Engineer: What is the target, and where does the binder sit?

Analyst: It is a thioesterase from Salinicoccus, possibly just one domain. An antibody Fv meets a helical face and the neighboring strands and loops. Nothing here has been made or assayed, so all structures and binding outcomes are predictions.

Engineer: The target sequence is METIKTENGVVIEYPAGCGNAPRKFFLVEAVAAVLEKDGPFLEGAVTEEAQLPEIPGDIEKITMNSIITHGKDAAMECTLHFQSRASLEAGIFVTFKSAGKNVIRRVNIFRKAAE

The starting Fv is VH: QVQLVQSGAEVKKPGSSVKVSCKASGGDFSKYSMGWVRQAPGQGLEWVGSVRPKYNMANYARKFQGRVTITADKSSNIAYMELTSLRFEDTAVYYCARANYYRRRKGGDYTSDLIIVWGQGTTVTVSS VL: QSALTQPPSASGSPGQSVTISCTGTYNDFEDYNYVSWYQQHAGKVPKLMIFEDSKRPSGVPDRFSGSKSGNTASLTVSGLQAEDEADYYCSSGLDFGFSAVFGGGTKLTVL

Analyst: Numbering is sequential along each chain. Antibody residues are marked heavy or light, and the rest belong to the target.

Engineer: What happens with heavy Y55S + heavy A58L + light L94I?

Analyst: Heavy Tyr55, in CDR-H2, rests against Ile4, Ala32 and Glu36, hydrogen bonding to that glutamate. Heavy Ala58 grazes Phe25, and light Leu94, in CDR-L3, contacts Pro22. By the model, this variant is less likely to bind, and it finds no reliable pose. Losing the tyrosine's ring and hydrogen bond is a plausible cause, though not isolated. We keep the starting design.

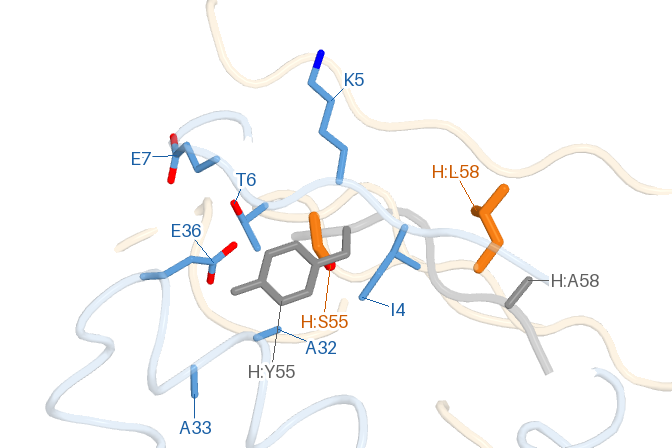
Heavy Y55S + heavy A58L near target Ile4, Ala32 and Glu36, with old side chains gray, new ones orange and target residues blue. The close-ups each come from a single predicted structure, whose polar contacts are dashed; the discussion ignores those that don't recur across predictions.

Engineer: And heavy G108D + light F96Y?

Analyst: Neither heavy Gly108, in CDR-H3, nor light Phe96, in CDR-L3, holds a steady contact. The pair is predicted more likely to bind and becomes the working design. Heavy Asp108 makes a backbone hydrogen bond to Lys97 but sits near the like-charged Glu49, while light Tyr96 makes no lasting contact. Those contacts only partly explain the gain.

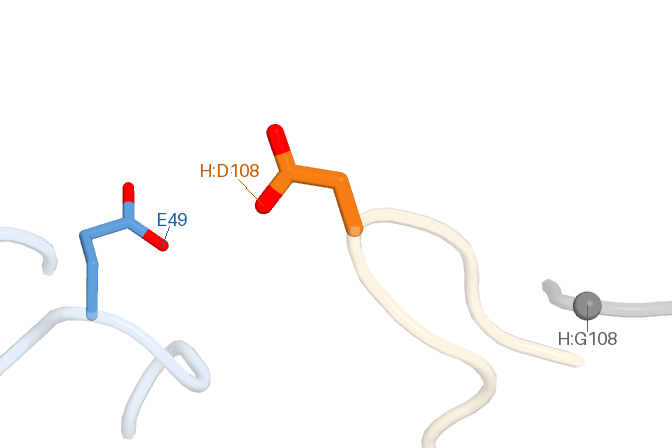
Heavy G108D near target Glu49, with the old binder overlaid on the new pose.

Engineer: What about heavy N59V + heavy R105E?

Analyst: Heavy Asn59, in CDR-H2, touches Gly19. Heavy Arg105, in CDR-H3, lies against Thr47 and Glu48 and hydrogen bonds to the Glu43 and Val46 backbones. The modelled likelihood of binding is about the same, so neither is kept. The pose shifts, heavy Val59 reaches Phe25 as well as Gly19, and heavy Glu105 disengages. Better packing may offset the lost arginine.

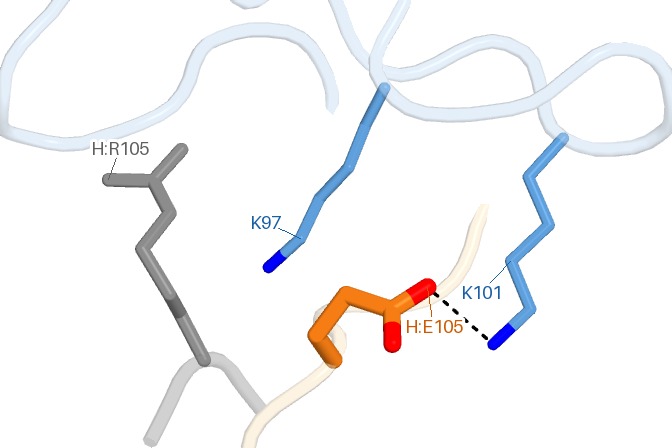
Heavy R105E with target Lys97 and Lys101, the old binder overlaid on the new pose.

Engineer: How does heavy N59L + heavy K106D + light L94M fare?

Analyst: Heavy Asn59 contacts Gly19, light Leu94 contacts Pro22, and heavy Lys106 has no regular partner. This variant is more likely to bind, by the model, and all three carry forward. In a shifted pose, heavy Leu59 covers Gly19 and Phe25, light Met94 retains Pro22, and heavy Asp106 stays free. Heavy Asp108 also leaves Glu49. Hydrophobic packing and reduced repulsion could both contribute.

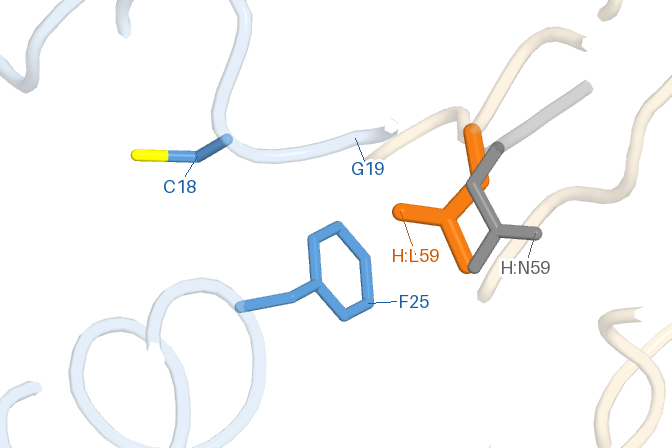
Heavy N59L beside target Cys18, Gly19 and Phe25.

Engineer: What does heavy A58D do alone?

Analyst: Heavy Ala58 only brushes Phe25. With aspartate, the model makes binding less likely, so the alanine stays. The new side chain finds no partner and the pose moves, separating heavy Met57 from Glu29 and breaking a salt bridge from heavy Lys74 to Glu7. A charge beside this hydrophobic patch may unsettle the loop.

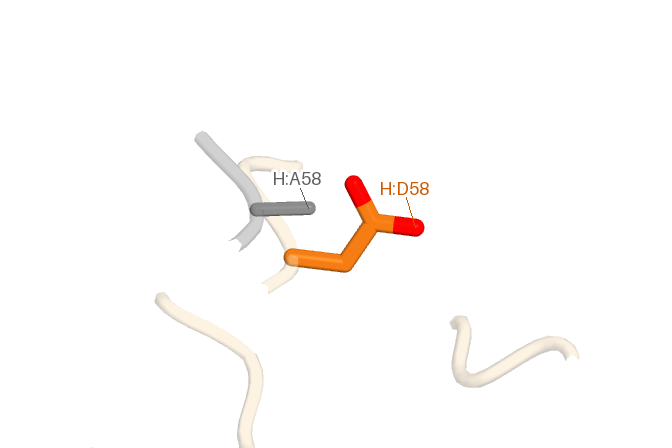
Heavy A58D, with no target residue close enough to draw.

Engineer: And light D95N?

Analyst: Light Asp95, in CDR-L3, hydrogen bonds to the side chain and backbone of Asn102. The variant is about as likely to bind, by the model, and is not adopted. Light Asn95 loses those bonds, while light Tyr96 gains one to the Gly44 backbone, perhaps compensating.

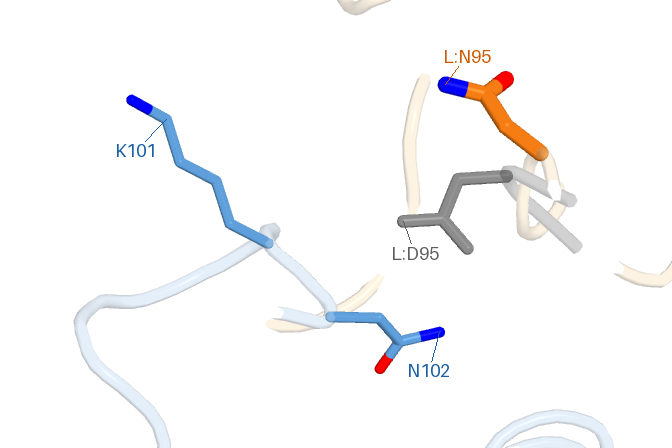
Light D95N near target Lys101 and Asn102.

Engineer: What comes of heavy K54R + heavy L59Y?

Analyst: Heavy Lys54, in CDR-H2, leans on Glu7 and forms salt bridges with Glu36 and Asp38. Heavy Leu59 covers Gly19 and Phe25. Binding is predicted to be less likely, and the working design stands. Yet heavy Arg54 pairs with all those acids, heavy Tyr59 keeps the leucine's partners, and CDR-H3 gains contacts in a shifted pose. The contacts don't explain the decline.

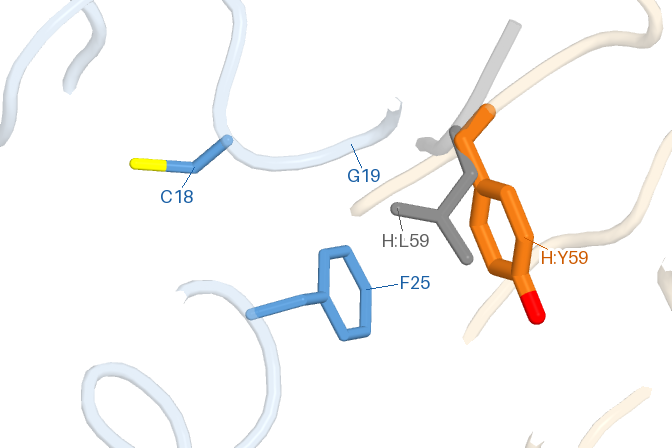
Heavy L59Y beside target Cys18, Gly19 and Phe25.

Engineer: What about adding a hydroxyl with light F98Y?

Analyst: Light Phe98, in CDR-L3, has no stable hold on the target. The model rates the tyrosine version more likely to bind, and it becomes the working design. Light Tyr98 nestles against Phe25 and Phe26 and hydrogen bonds to Glu29, although heavy Lys74 loses its salt bridge to Glu7. The hydroxyl probably anchors the ring against this aromatic patch.

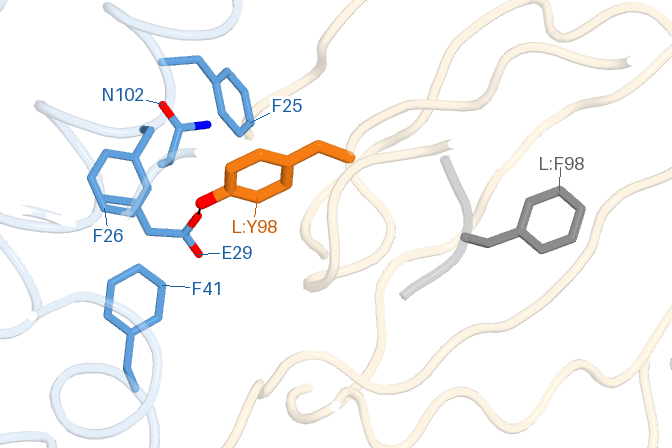
Light F98Y near target Phe25, Phe26 and Glu29, with the old binder overlaid on the new pose.

Engineer: How about heavy R103N + light Y34G + light M94L?

Analyst: Heavy Arg103, in CDR-H3, lies on Gly44 and hydrogen bonds to the Gly44 and Asn102 backbones. Light Tyr34, in CDR-L1, skims Lys101, and light Met94 contacts Pro22. This combination is less likely to bind, by the model, and is dropped. Heavy Asn103 bonds only to Gly44, light Gly34 makes no steady contact, and light Leu94 just grazes Pro22, Arg23 and Asn102. These losses may outweigh heavy Tyr110's new contacts with Thr47 and Lys101.

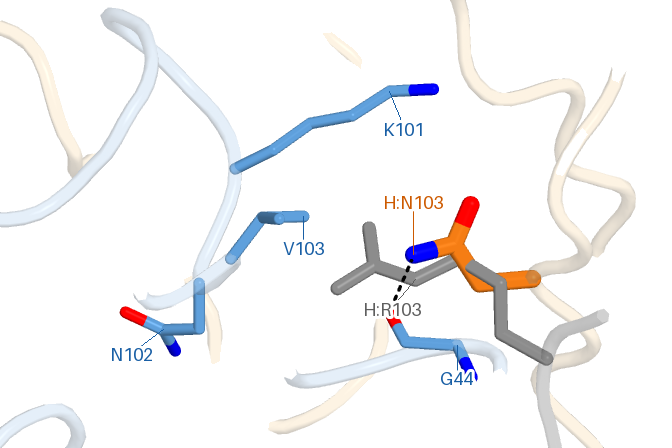
Heavy R103N among target Gly44, Lys101, Asn102 and Val103.

Engineer: And heavy D109S + heavy T111E?

Analyst: Both sit in CDR-H3 without consistent target contact. Predicted binding becomes more likely, so both join the working design. Neither new residue engages the target. Elsewhere, heavy Arg105 gains a salt bridge to Glu48, heavy Tyr102 meets Asp38 and light Glu30 meets Gly100, while heavy Arg103 loses a bond to Gly44. The benefit may be indirect, through loop shape.

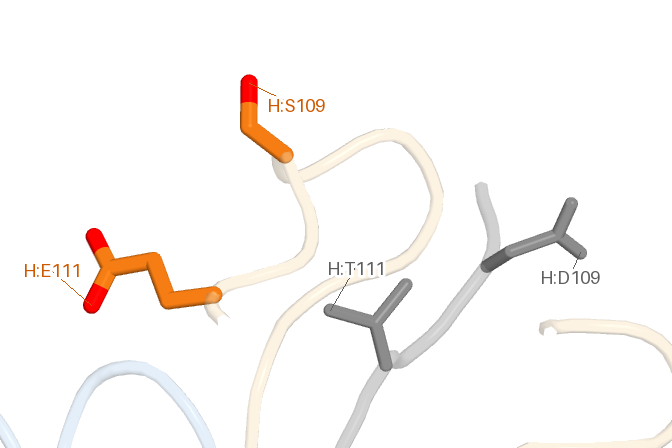
Heavy D109S + heavy T111E, the old binder overlaid on the new pose, with no target residue close enough to draw.

Engineer: What happens with heavy R105H + light Y98F?

Analyst: Heavy Arg105 lies along Glu43 and Glu48, forming a salt bridge with the latter. Light Tyr98 contacts Pro22, Phe25 and Phe26 and hydrogen bonds to Glu29. By the model, this variant is far less likely to bind, so both are discarded. Neither replacement holds the target. Histidine is shorter and mostly uncharged, and phenylalanine cannot supply the hydrogen bond, so either could be responsible.

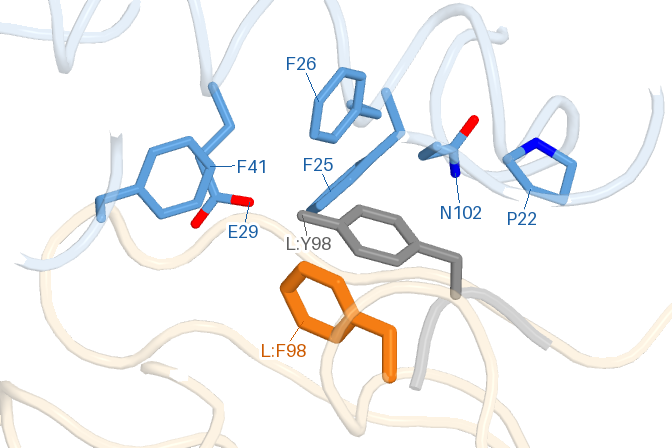
Light Y98F near target Pro22, Phe25, Phe26 and Glu29.

Engineer: And heavy M57I + light Y98F?

Analyst: Heavy Met57, in CDR-H2, fits against Ile4, Phe25 and Val28, and light Tyr98 has the contacts just described. The model again finds binding far less likely, and we keep neither. Heavy Ile57 misses Val28, light Phe98 disengages, and the shifted pose loses contacts at Gly19, Asn20 and Gly100. The missing hydroxyl probably matters, given its earlier solo effect, but isoleucine's branching may also cost something.

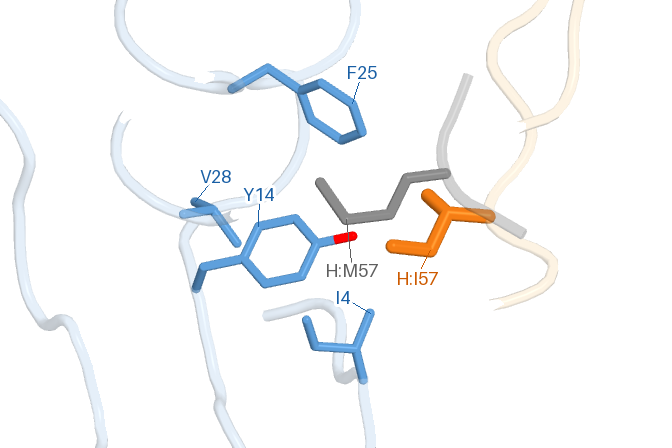
Heavy M57I among target Ile4, Tyr14, Phe25 and Val28.

Engineer: What about heavy R52Y + heavy Y55F?

Analyst: Heavy Arg52, in CDR-H2, touches Phe25 and forms a salt bridge with Glu29. Heavy Tyr55 contacts Ile4 and Ala32 and hydrogen bonds to Glu36. The pair is much less likely to bind, by the model, and is set aside. No dependable pose emerges. Removing both the charge and the hydroxyl plausibly leaves those glutamates poorly matched.

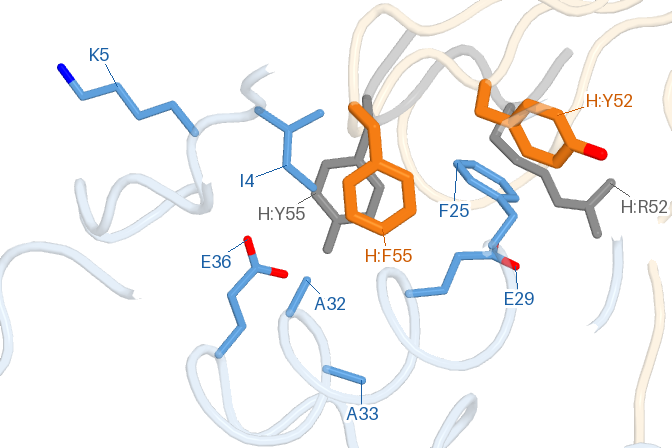
Heavy R52Y + heavy Y55F near target Ile4, Phe25, Glu29 and Glu36.

Engineer: How does heavy M57L + heavy R103V do?

Analyst: Heavy Met57 spans Ile4, Phe25 and Val28, while heavy Arg103 hydrogen bonds to the Asn102 backbone. The predicted likelihood of binding falls sharply, leaving the working design unchanged. The pose shifts, heavy Leu57 trades Ile4 and Val28 for Tyr14, and heavy Val103 contacts the target's Val103 without that bond. Methionine's flexibility and arginine's reach may both count.

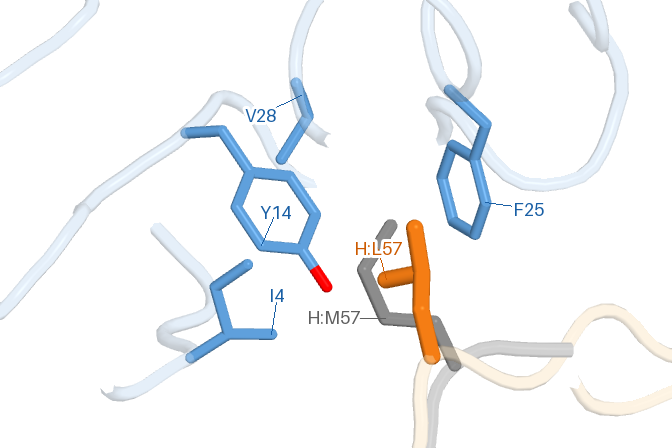
Heavy M57L with target Ile4, Tyr14, Phe25 and Val28.

Engineer: And heavy R103Y + light E30Q?

Analyst: Heavy Arg103 bonds to the Asn102 backbone, and light Glu30, in CDR-L1, rests on Gly100 and bonds to its backbone. This variant is far less likely to bind, by the model, and is not kept. Both replacements lose contact and the pose moves. The charged originals may secure this target loop better, though their effects cannot be separated.

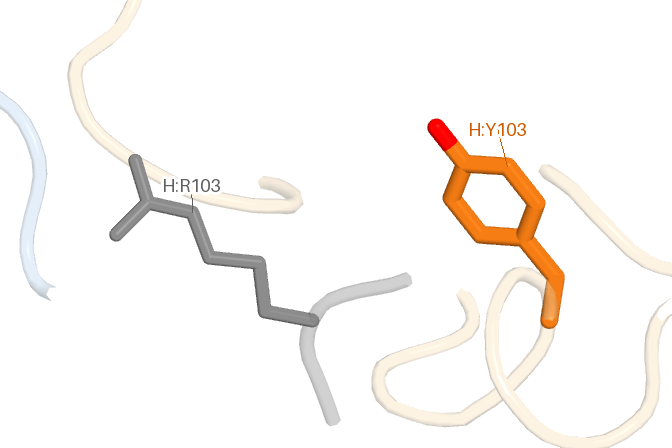
Heavy R103Y, the old binder overlaid on the new pose, with no target residue close enough to draw.

Engineer: Which design is best overall?

Analyst: The one with heavy N59L + K106D + G108D + D109S + T111E and light L94M + F96Y + F98Y. By the model, it is far more likely to bind than the start, and its interface is predicted with confidence.

Its sequence is VH: QVQLVQSGAEVKKPGSSVKVSCKASGGDFSKYSMGWVRQAPGQGLEWVGSVRPKYNMALYARKFQGRVTITADKSSNIAYMELTSLRFEDTAVYYCARANYYRRRDGDSYESDLIIVWGQGTTVTVSS VL: QSALTQPPSASGSPGQSVTISCTGTYNDFEDYNYVSWYQQHAGKVPKLMIFEDSKRPSGVPDRFSGSKSGNTASLTVSGLQAEDEADYYCSSGMDYGYSAVFGGGTKLTVL

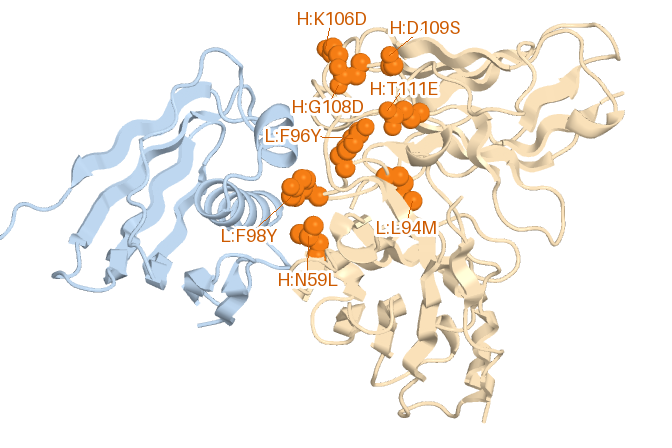
The final complex, target pale blue and binder pale orange, with side chains that differ from the start as orange spheres.

Engineer: So what does this target want?

Analyst: The predictions favor hydrophobic packing around Phe25, with polar partners for the nearby acids. The clearest case is light Tyr98, whose ring meets Phe25 and Phe26 while its hydroxyl reaches Glu29. Flexible heavy Met57 and nonpolar heavy Leu59 extend that packing.

For the acids, they favor positive charges at heavy Arg52, Lys54 and Arg105, facing Glu29, the Glu36 and Asp38 pair, and Glu48 respectively. Heavy Tyr55, Tyr101 and Tyr102 add rings that hydrogen bond to Glu36, Glu29 and Asp38. Heavy Arg103 and light Glu30 hold the backbone at Asn102 and Gly100.

They argue against phenylalanine at light 98 and aspartate at heavy 58. Replacing heavy Arg52, Tyr55, Met57 or Arg103 also looks risky, though each changes only alongside other mutations.